# Aromatics, Threonines and Charge: Fitting an Antibody to a SPOR Domain

Some protein surfaces offer a binder one clear theme, such as a greasy pocket or a patch of a single charge. This one offers several at once. Exposed aromatic rings sit beside threonine-rich strands, with acidic and basic side chains close by. Nonpolar side chains must cover the rings without stranding the polar groups, and each charge needs a suitable partner.

The target is a SPOR domain-containing protein from Sphingomonadales. SPOR domains are best known for binding peptidoglycan in the bacterial cell wall. The binder is an antibody Fv, with a heavy chain (HC) and a light chain (LC).

Everything here is computed, not measured: models generated the interfaces, and scoring them gave the predicted effects on binding. Whether any of these designs really binds is unknown.

Target sequence: MDITKIEVPRERNEPVSPPPTLAHPARHWVQVATGKDISALAFDWRRIARKADKLLDGKGPFTTPWVEANRLLAGPYDTASAARLVVNQLKENGIDSFTFTSDAGQEIAPLD

Starting binder: VH: QVQLVQSGAEVKKPGSSVKVSCKASGYTSTNDLSHWVRQAPGQGLEWMGWILPYYDITQYNEKFKGRVTITADKSTSTAYMELSSLRSEDTAVYYCARGPFSLGYWGQGTTVTVSS VL: DIQMTQSPSSLSASVGDRVTITCKASQNIYEELAWYQQKPGKAPKSLISSGDFLQSGVPSRFSGSGSGTDFTLTISSLQPEDFATYFCQQHRNATYTFGQGTKVEIK

Modelled complex:
């Protein structure tokens, strides 16, 4: 079913007040690992952050569910381009990573 | 770097099954997905599914769900794809591939021929 | 499932030409798209991930652009070794899909 065909005609994108439960926009992240075991991801973060030579300072760790596993994320970053720059910088330190853009309202939890 | 070596070519009759193996070397990551992708003669690439071997989590292309089983043996760093109830249109090259999200490393391919 | 539509299905070009291949997703995949190169009888080779991130060892004449639903692979100056088939692939969903491929041939 395509409920997007019921739309109000508008010439400009005017802000619509979000529902009280969806207070934030899509956010930009750098995914550095994937795993089911939260304690293993915490270990992965410490290893990766150490190798990153301060590139990830103050940027995490965060997690969000993905299938029966979790994404391990650094961020948020202000733009997709800022996240891609970090991916490039991490690659120079021998760290493979990918940009990820969360949907508006998607829960992204700090990893304690 | 990761190298993926697949089992040899197979000739099968319709209605039978095939099991293709993919052994990884230089591999230790718990985060890598092991994918299976096939390519029929003269056709494009078709994703079949993946396994996250450390956690035994799978996802399948709905087209193959019920006929494909992807498994892994962590002790040998080997992934397997078994396709049952083979038909002539299952004739293809079957590739394994690996990566956390994109398919960064590929095996050499395994030709499976299903002939009546 | 997210459908991926490539265009053109084939093209003819000369060495030195600028080549552009497009890929359209049936829904928003943000930047989560990869490009692969495949030569006859060979496994595919990863070129680009996350829309624009060049893989190790890939020449700088290859570039990717786009986000949302519309993506482009560009070869700025085609070389003899670039005659191949190119595939896009979305990695937004856990269930991956490929475009149908674009064959780049010698004119």
């Amino acid at each position: 079913m395509d409920i997007t065909k019921i739309e109000v005609p508008r010439e400009r994108n005017e802000p619509v007040s979000p529902p009280p439960t969806l207070a934030h926009p899509a956010r930009h992240w750098v995914q550095v690992a994937t795993g089911k075991d939260i304690s293993a991801l915490a270990f992965d973060w410490r290893r990766i952050a150490r190798k990153a030579d301060k590139l990830l300072d103050g940027k995490g760790p965060f997690t969000t569910p993905w299938v029966e596993a979790n994404r391990l994320l650094a961020g948020p970053y202000d733009t997709a381009s800022a996240a891609r720059l970090v991916v490039n910088q991490l690659k120079e330190n021998g760290i493979d990573s990918f940009t990820f853009t969360s949907d508006a309202g998607q829960e992204i939890a700090p990893l304690d | 770097q990761v190298q993926l070596v697949q089992s040899g070519a197979e000739v099968k009759k319709p209605g039978s099954s095939v099991k293709v193996s993919c052994k990884a070397s230089g591999y230790t990551s718990t985060n890598d997905l092991s994918h299976w992708v096939r390519q029929a003669p003269g056709q494009g690439l078709e994703w079949m599914g993946w396994i996250l071997p450390y956690y035994d989590i799978t996802q399948y292309n709905e087209k193959f769900k019920g006929r494909v089983t992807i498994t892994a043996d962590k002790s040998t760093s080997t992934a397997y794809m078994e396709l049952s109830s083979l038909r002539s249109e299952d004739t293809a090259v079957y590739y394994c591939a690996r990566g956390p999200f994109s398919l960064g490393y590929w095996g050499q391919g395994t030709t499976v021929t299903v002939s009546s | 499932d997210i459908q991926m539509t490539q265009s053109p299905s084939s093209l003819s070009a000369s060495v030195g030409d600028r080549v552009t291949i497009t890929c359209k997703a049936s829904q928003n995949i943000y930047e989560e798209l990869a490009w692969y190169q495949q030569k006859p009888g060979k496994a595919p080779k990863s070129l680009i991930s996350s829309g624009d991130f060049l893989q190790s060892g890939v020449p700088s004449r290859f570039s990717g652009s786009g986000s949302g639903t519309d993506f482009t692979l560009t070869i700025s100056s085609l070389q003899p070794e670039d005659f191949a088939t190119y595939f896009c692939q979305q990695h937004r969903n856990a269930t991956y899909t490929f475009g149908q491929g674009t064959k780049v041939e010698i004119k």

Residues are numbered sequentially along each chain, not by an antibody scheme. Binder residues carry an HC or LC label; the others belong to the target.

In the starting model, HC Leu33 and HC Trp50 cover target Trp66, while HC Pro100 and HC Phe101 meet target Phe98. On the light chain, LC Tyr30, LC Glu31 and LC Arg92 serve the strand around target Thr101, and LC Asp52 pairs with target Arg84. Each candidate below changes one or two residues of the running best.

## The light chain's first loop and the heavy chain's third

The first candidate is LC Glu31→Tyr, and it ranks about level with the start, which stays the running best. Glu31 hydrogen-bonds to target Thr99 and Thr101. Tyr31 gives up both bonds and rests against target Ala80 instead. Contact with a nonpolar neighbor may make up for the lost polar ones.

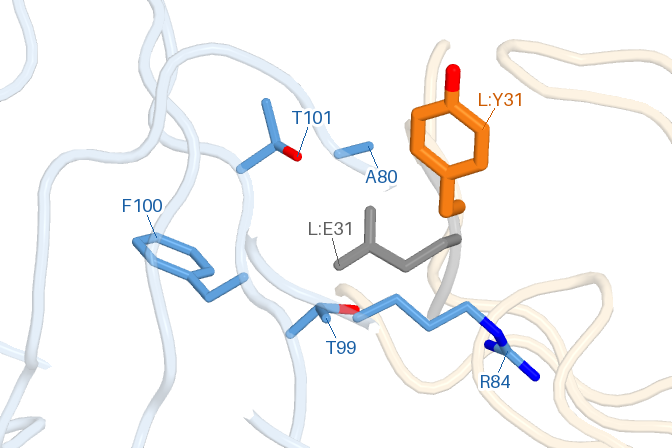
LC Glu31→Tyr, shown with target Ala80, Arg84, Thr99, Phe100 and Thr101; the old side chain is gray, the new one orange and the target's residues blue. Here and below, any dashes link polar atoms that lie close in one sampled model; a bond that most other predictions lack is treated as absent in the text.

Next come HC Phe101→Tyr + LC Tyr30→His, with no meaningful change expected in affinity, so the start is kept. Tyr101 still covers target Phe98 but loses Phe101's contact with target Gln31. His30 keeps both the packing on target Thr101 and the hydrogen bond to target Asp103. Both replacements are aromatic and can form hydrogen bonds, which probably explains why so little shifts.

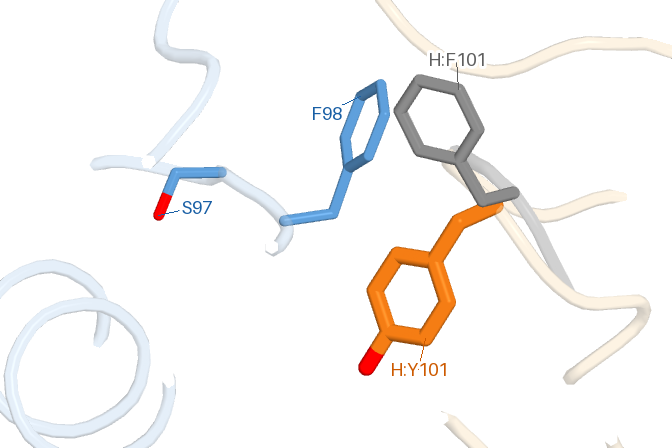
HC Phe101→Tyr near target Ser97 and Phe98, with the old binder laid onto the new pose.

## Small light-chain side chains at the edge

LC Ala94→Ser leaves the predicted ranking essentially where it was, and the start remains the running best. Ala94 sits against target Trp66, whereas Ser94 only grazes target Val67. Alanine is so small that its contact was probably worth little.

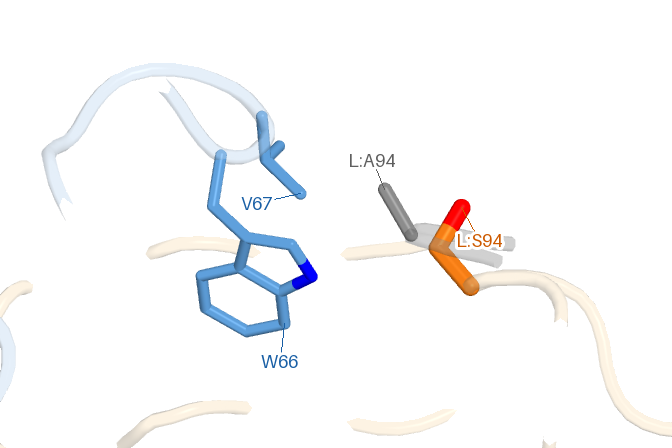
LC Ala94→Ser, with target Trp66 and Val67.

LC Ser49→Ala, in the framework, is also predicted to be neutral, and the start is kept again. Ser49 touches target Phe98, and Ala49 has no lasting contact with the target. As at position 94, one small side chain stands in for another, so little was at stake.

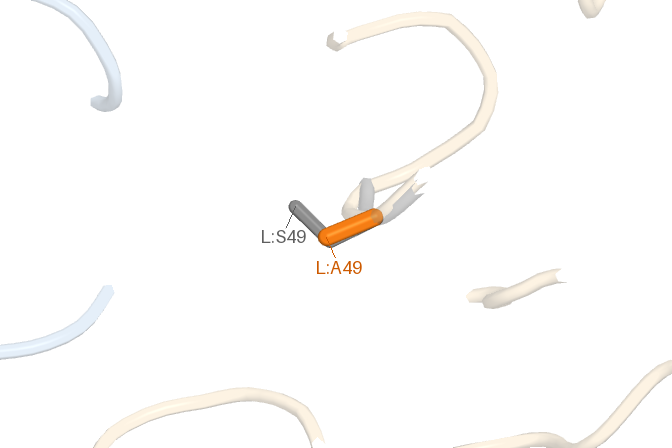
LC Ser49→Ala, with the old binder laid onto the new pose and no target residue close enough to be drawn.

## The heavy chain's first loop and the ring of Phe98

HC Asn31→Ser + LC His91→Tyr ranks better and becomes the running best. Asn31 packs against target Ala33 and hydrogen-bonds to the backbone of target Thr34. Ser31 keeps that bond with a smaller side chain and now packs on Thr34 itself. Position 91 has no steady contact with the target before or after. The two changes arrive together, so the gain can't be assigned to either.

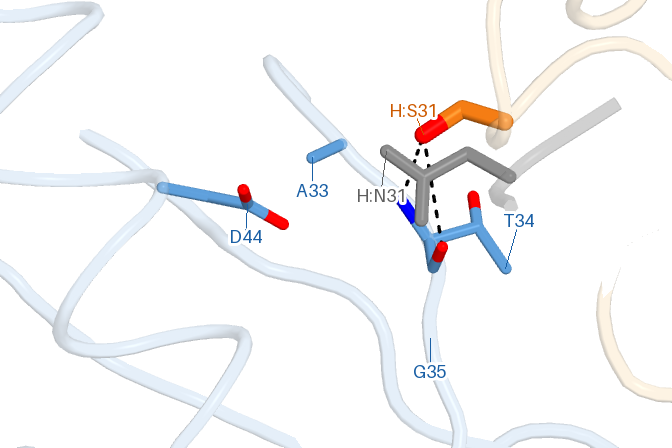
HC Asn31→Ser, with target Ala33, Thr34, Gly35 and Asp44.

From that new base, HC Phe101→Leu is expected to enhance affinity, and it too is carried forward. Leu101 covers target Phe98 just as Phe101 did, and LC Tyr91 now reaches the same ring. A smaller nonpolar side chain may leave room for this second aromatic, though the contacts alone don't prove it.

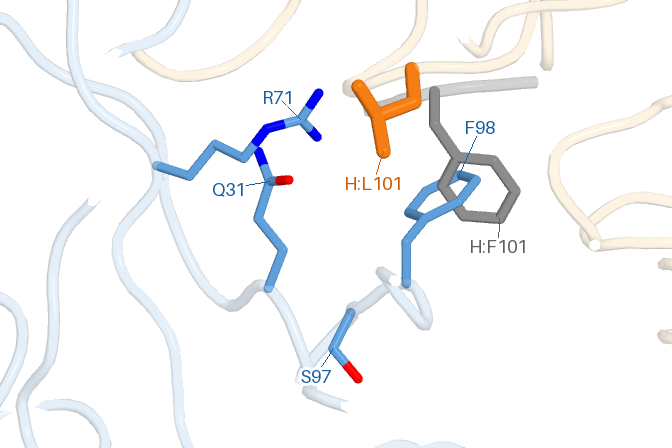
HC Phe101→Leu, with target Gln31, Arg71, Ser97 and Phe98.

## The charged rim and the heavy chain's second loop

HC Ile57→Leu + LC Arg92→Lys is predicted to destabilize the complex severely, so the running best stands. Arg92 hydrogen-bonds to the backbone of target Thr101 and forms a salt bridge with target Asp103. Lys92 has neither, and its positive charge ends up near target Arg71. Meanwhile, Leu57 keeps its contact with target Glu68 but loses the one with target Ala69. The missing salt bridge and the nearby like charge are plausible culprits, but the pair doesn't separate the two replacements.

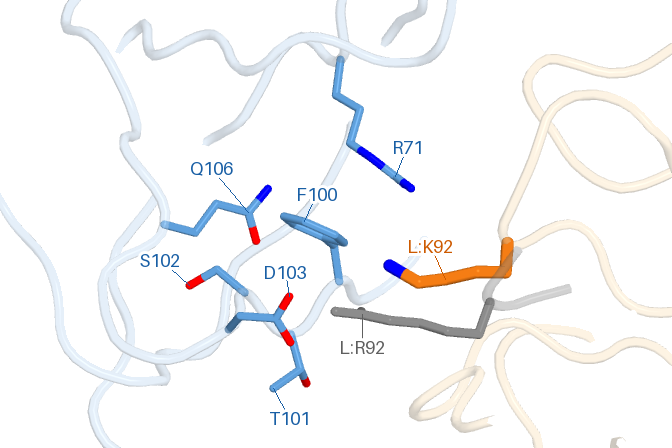
LC Arg92→Lys, with target Arg71, Phe100, Thr101, Ser102, Asp103 and Gln106.

HC Thr30→Arg changes almost nothing in the predicted ranking, and the running best is unchanged. Thr30 just brushes target Thr34, while Arg30 forms a salt bridge with target Asp44. An extra charge pair looks attractive, but its benefit may be offset by the cost of pulling both groups out of water.

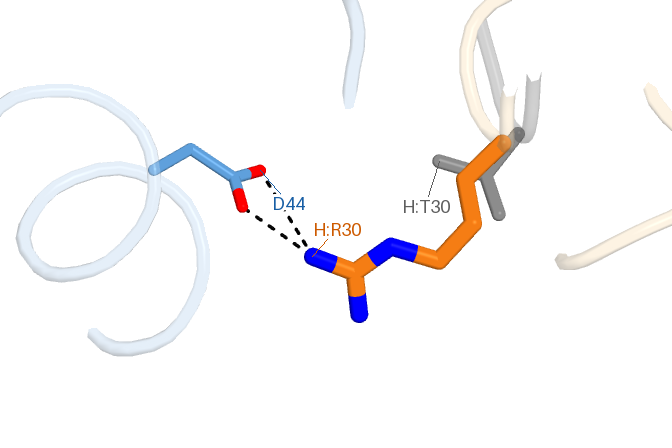
HC Thr30→Arg, with target Asp44.

With HC Thr30→Asn + HC Tyr55→Asn, the modelled interface deteriorates sharply, and the candidate is dropped. Tyr55 normally packs on target Gly35 and Lys36. The model can't place either asparagine reliably, so there are no new contacts to interpret. Losing the broad aromatic ring at position 55 is a reasonable suspect, but the two changes were not tested apart.

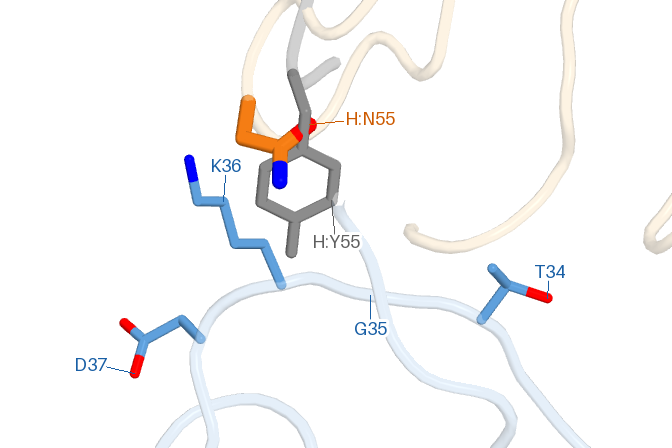
HC Tyr55→Asn, with target Thr34, Gly35, Lys36 and Asp37.

## The light chain's second loop, and both first loops

LC Phe53→Tyr comes out level with the running best, which is retained. Phe53 packs on target Asn88. Tyr53 does the same, and adds contact with target Val87 and a hydrogen bond to Asn88. The ring is preserved, and the additional bond seems to bring no net advantage.

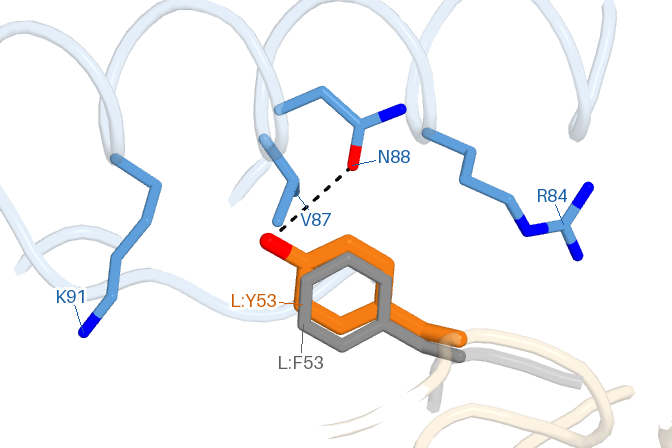
LC Phe53→Tyr, with target Arg84, Val87, Asn88 and Lys91.

HC Thr30→Arg + HC Ser102→Tyr is another predicted tie, and nothing is carried forward. Arg30 again pairs with target Asp44. Ser102 packs on target Phe98, but Tyr102 makes no lasting contact, and LC Tyr91 lets go of that ring too. HC Leu101 gains contact with target Trp66, which may balance the loss.

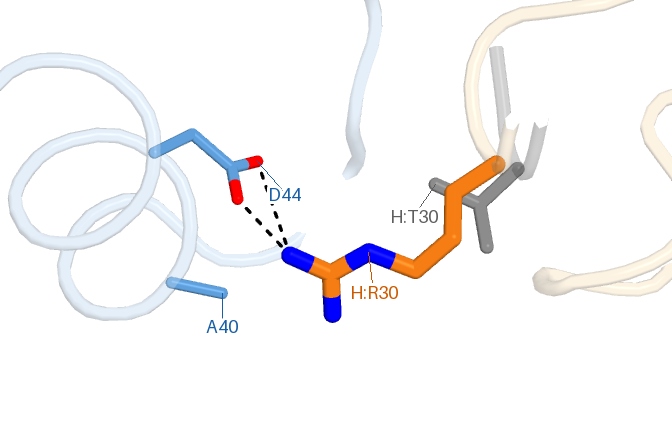
HC Thr30→Arg, with target Ala40 and Asp44.

HC Leu33→Val + LC Tyr30→Asn is expected to hurt binding badly, leaving the running best in place. Leu33 packs on target Trp66, while Tyr30 touches target Thr101 and Asp103 and hydrogen-bonds to the latter. Neither new side chain has a dependable modelled position. Both replacements shrink nonpolar or aromatic surface, which probably matters here, but the share of each is unknown.

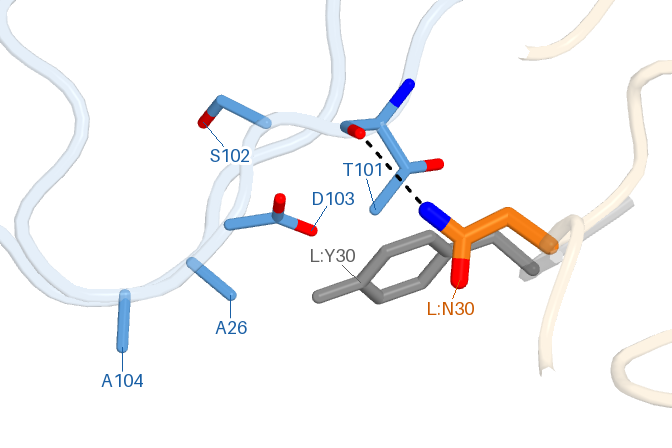
LC Tyr30→Asn, with target Ala26, Thr101, Ser102, Asp103 and Ala104.

## Inside the heavy chain's third loop

HC Leu103→Ala ranks worse, so it is set aside. Neither Leu103 nor Ala103 has a steady contact with the target, so the interface doesn't explain the drop. The larger nonpolar side chain may instead help hold the binder's own loop in shape.

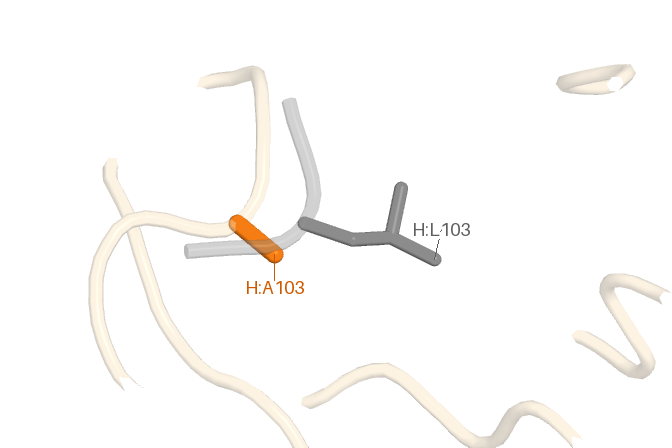
HC Leu103→Ala, with no target residue close enough to be drawn.

HC Ser102→Gly is expected to reduce affinity, and the running best keeps its serine. Ser102 packs on target Phe98; Gly102, with no side chain, loses that contact. The lost coverage of the ring is a likely reason.

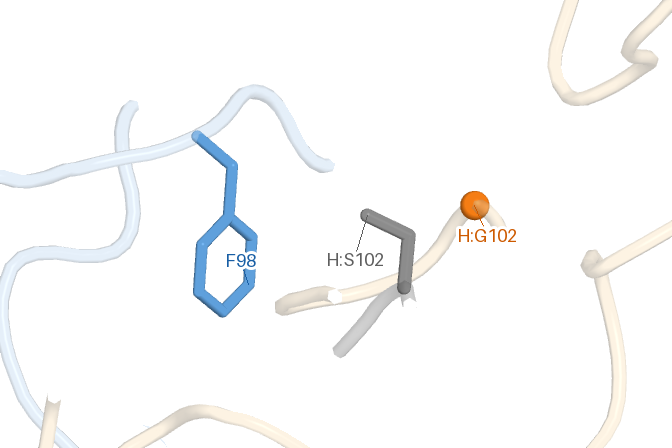
HC Ser102→Gly, with target Phe98.

HC Ser102→Trp is predicted to stabilize the complex and becomes the running best. Trp102 packs on target Phe98, as Ser102 did, but brings a large aromatic surface. Around it, HC Leu101 gains contact with target Trp66 and LC Glu32 forms a salt bridge with target Arg71, while LC Ser50 loses a hydrogen bond to target Thr99 and LC Tyr91 leaves Phe98. The better match between aromatic side chains probably contributes.

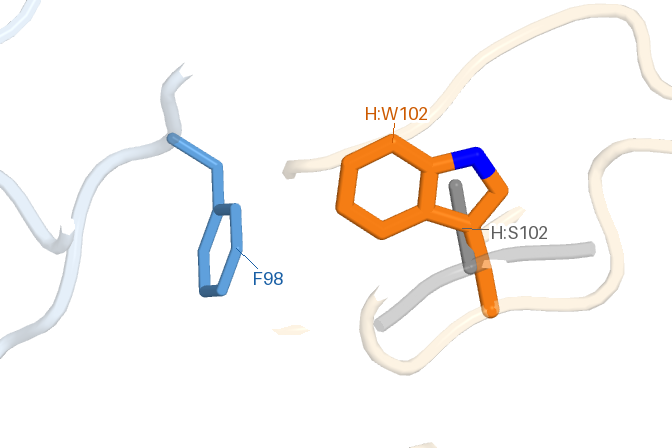
HC Ser102→Trp, with target Phe98.

## Where the second and third heavy-chain loops meet the strand

HC Leu52→Phe + HC Leu101→Phe ranks about the same as the running best, which stays. Phe52 packs on target Thr34, Gly35 and Ala69, where Leu52 made only glancing contact. Phe101 keeps Leu101's contacts with target Trp66 and Phe98 and adds Gln31 and Thr34. HC Ile57, however, loses target Ala69. More contact evidently doesn't guarantee a better prediction.

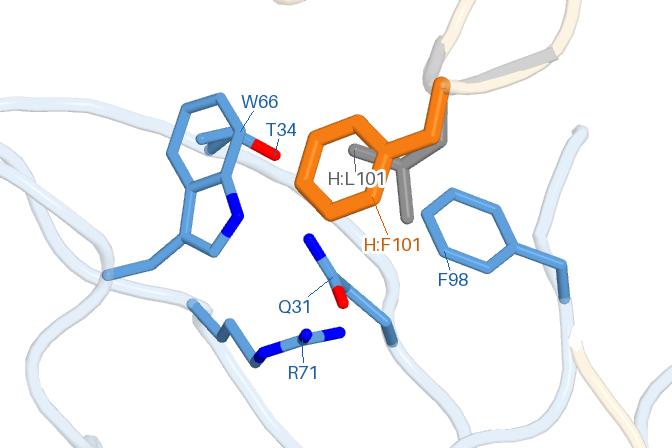
HC Leu101→Phe, with target Gln31, Thr34, Trp66, Arg71 and Phe98.

With HC Leu52→Tyr + HC Tyr55→Phe, the modelled interface deteriorates, and the running best holds. Tyr52 hydrogen-bonds to the backbone of target Thr34 and packs on Thr34 and Trp66. Phe55 keeps Tyr55's packing on target Gly35 and Lys36. In exchange, HC Ser31 loses its packing on Ala33 and Thr34, and HC Ile57 loses Ala69. The bulkier residue at 52 may crowd these neighbors, but the pair leaves the cause open.

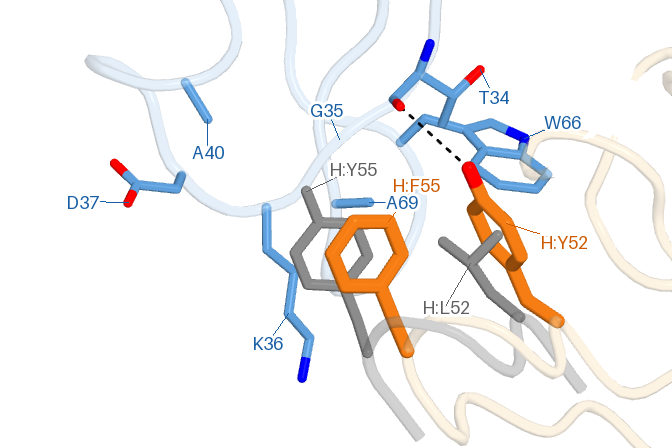
HC Leu52→Tyr and HC Tyr55→Phe, with target Thr34, Gly35, Lys36, Asp37, Ala40, Trp66 and Ala69.

## The design that comes out on top

The overall best is the candidate with HC Ser102→Trp, which also carries HC Asn31→Ser, LC His91→Tyr and HC Phe101→Leu. It is predicted to rank far better than the start.

Final binder: VH: QVQLVQSGAEVKKPGSSVKVSCKASGYTSTSDLSHWVRQAPGQGLEWMGWILPYYDITQYNEKFKGRVTITADKSTSTAYMELSSLRSEDTAVYYCARGPLWLGYWGQGTTVTVSS VL: DIQMTQSPSSLSASVGDRVTITCKASQNIYEELAWYQQKPGKAPKSLISSGDFLQSGVPSRFSGSGSGTDFTLTISSLQPEDFATYFCQQYRNATYTFGQGTKVEIK

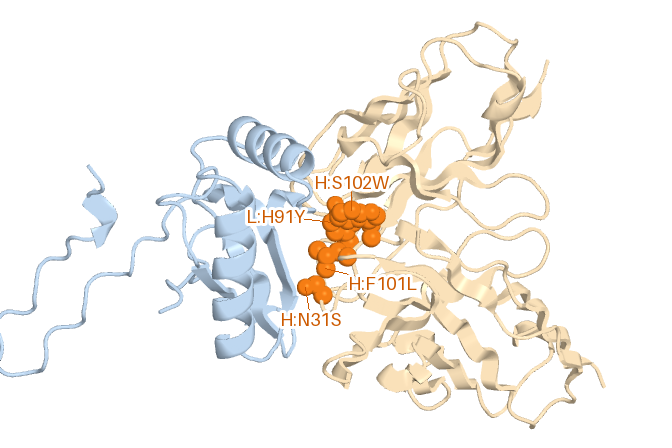
The whole final complex, with the target in pale blue, the binder in pale orange and the side chains that differ from the start as orange spheres.

## What this target wants from a binder

The predictions favor nonpolar coverage of target Phe98 and Trp66. At HC 102, tryptophan is preferred to serine, and glycine should be avoided; tyrosine brought no gain in its paired test. At HC 101, leucine improved on phenylalanine, though returning to phenylalanine alongside a change at HC 52 made no difference. Leucine is the safer choice at HC 33, since valine appeared only in a pair that failed badly. HC Leu103 is also worth keeping, despite having no target contact.

Around target Gly35 and Lys36, the predictions favor tyrosine at HC 55. Both pairs that replaced it ranked worse, the one with asparagine by far. Serine at HC 31 offers a compact, polar partner for the backbone of Thr34, though its benefit is tied to the change at LC 91.

Near target Asp103, arginine at LC 92 fits both the charge and the neighboring backbone, and swapping it for lysine is a risk. LC 30 seems to want an aromatic side chain that can also hydrogen-bond: histidine was tolerated in one pair, while asparagine was part of a large loss.

Other positions look forgiving. LC 31, 49, 53 and 94 each accepted the one replacement tried, and arginine at HC 30 added a salt bridge without improving the ranking. The broad lesson is to protect the aromatic and charged anchors first, and not to assume that an extra contact means stronger predicted binding.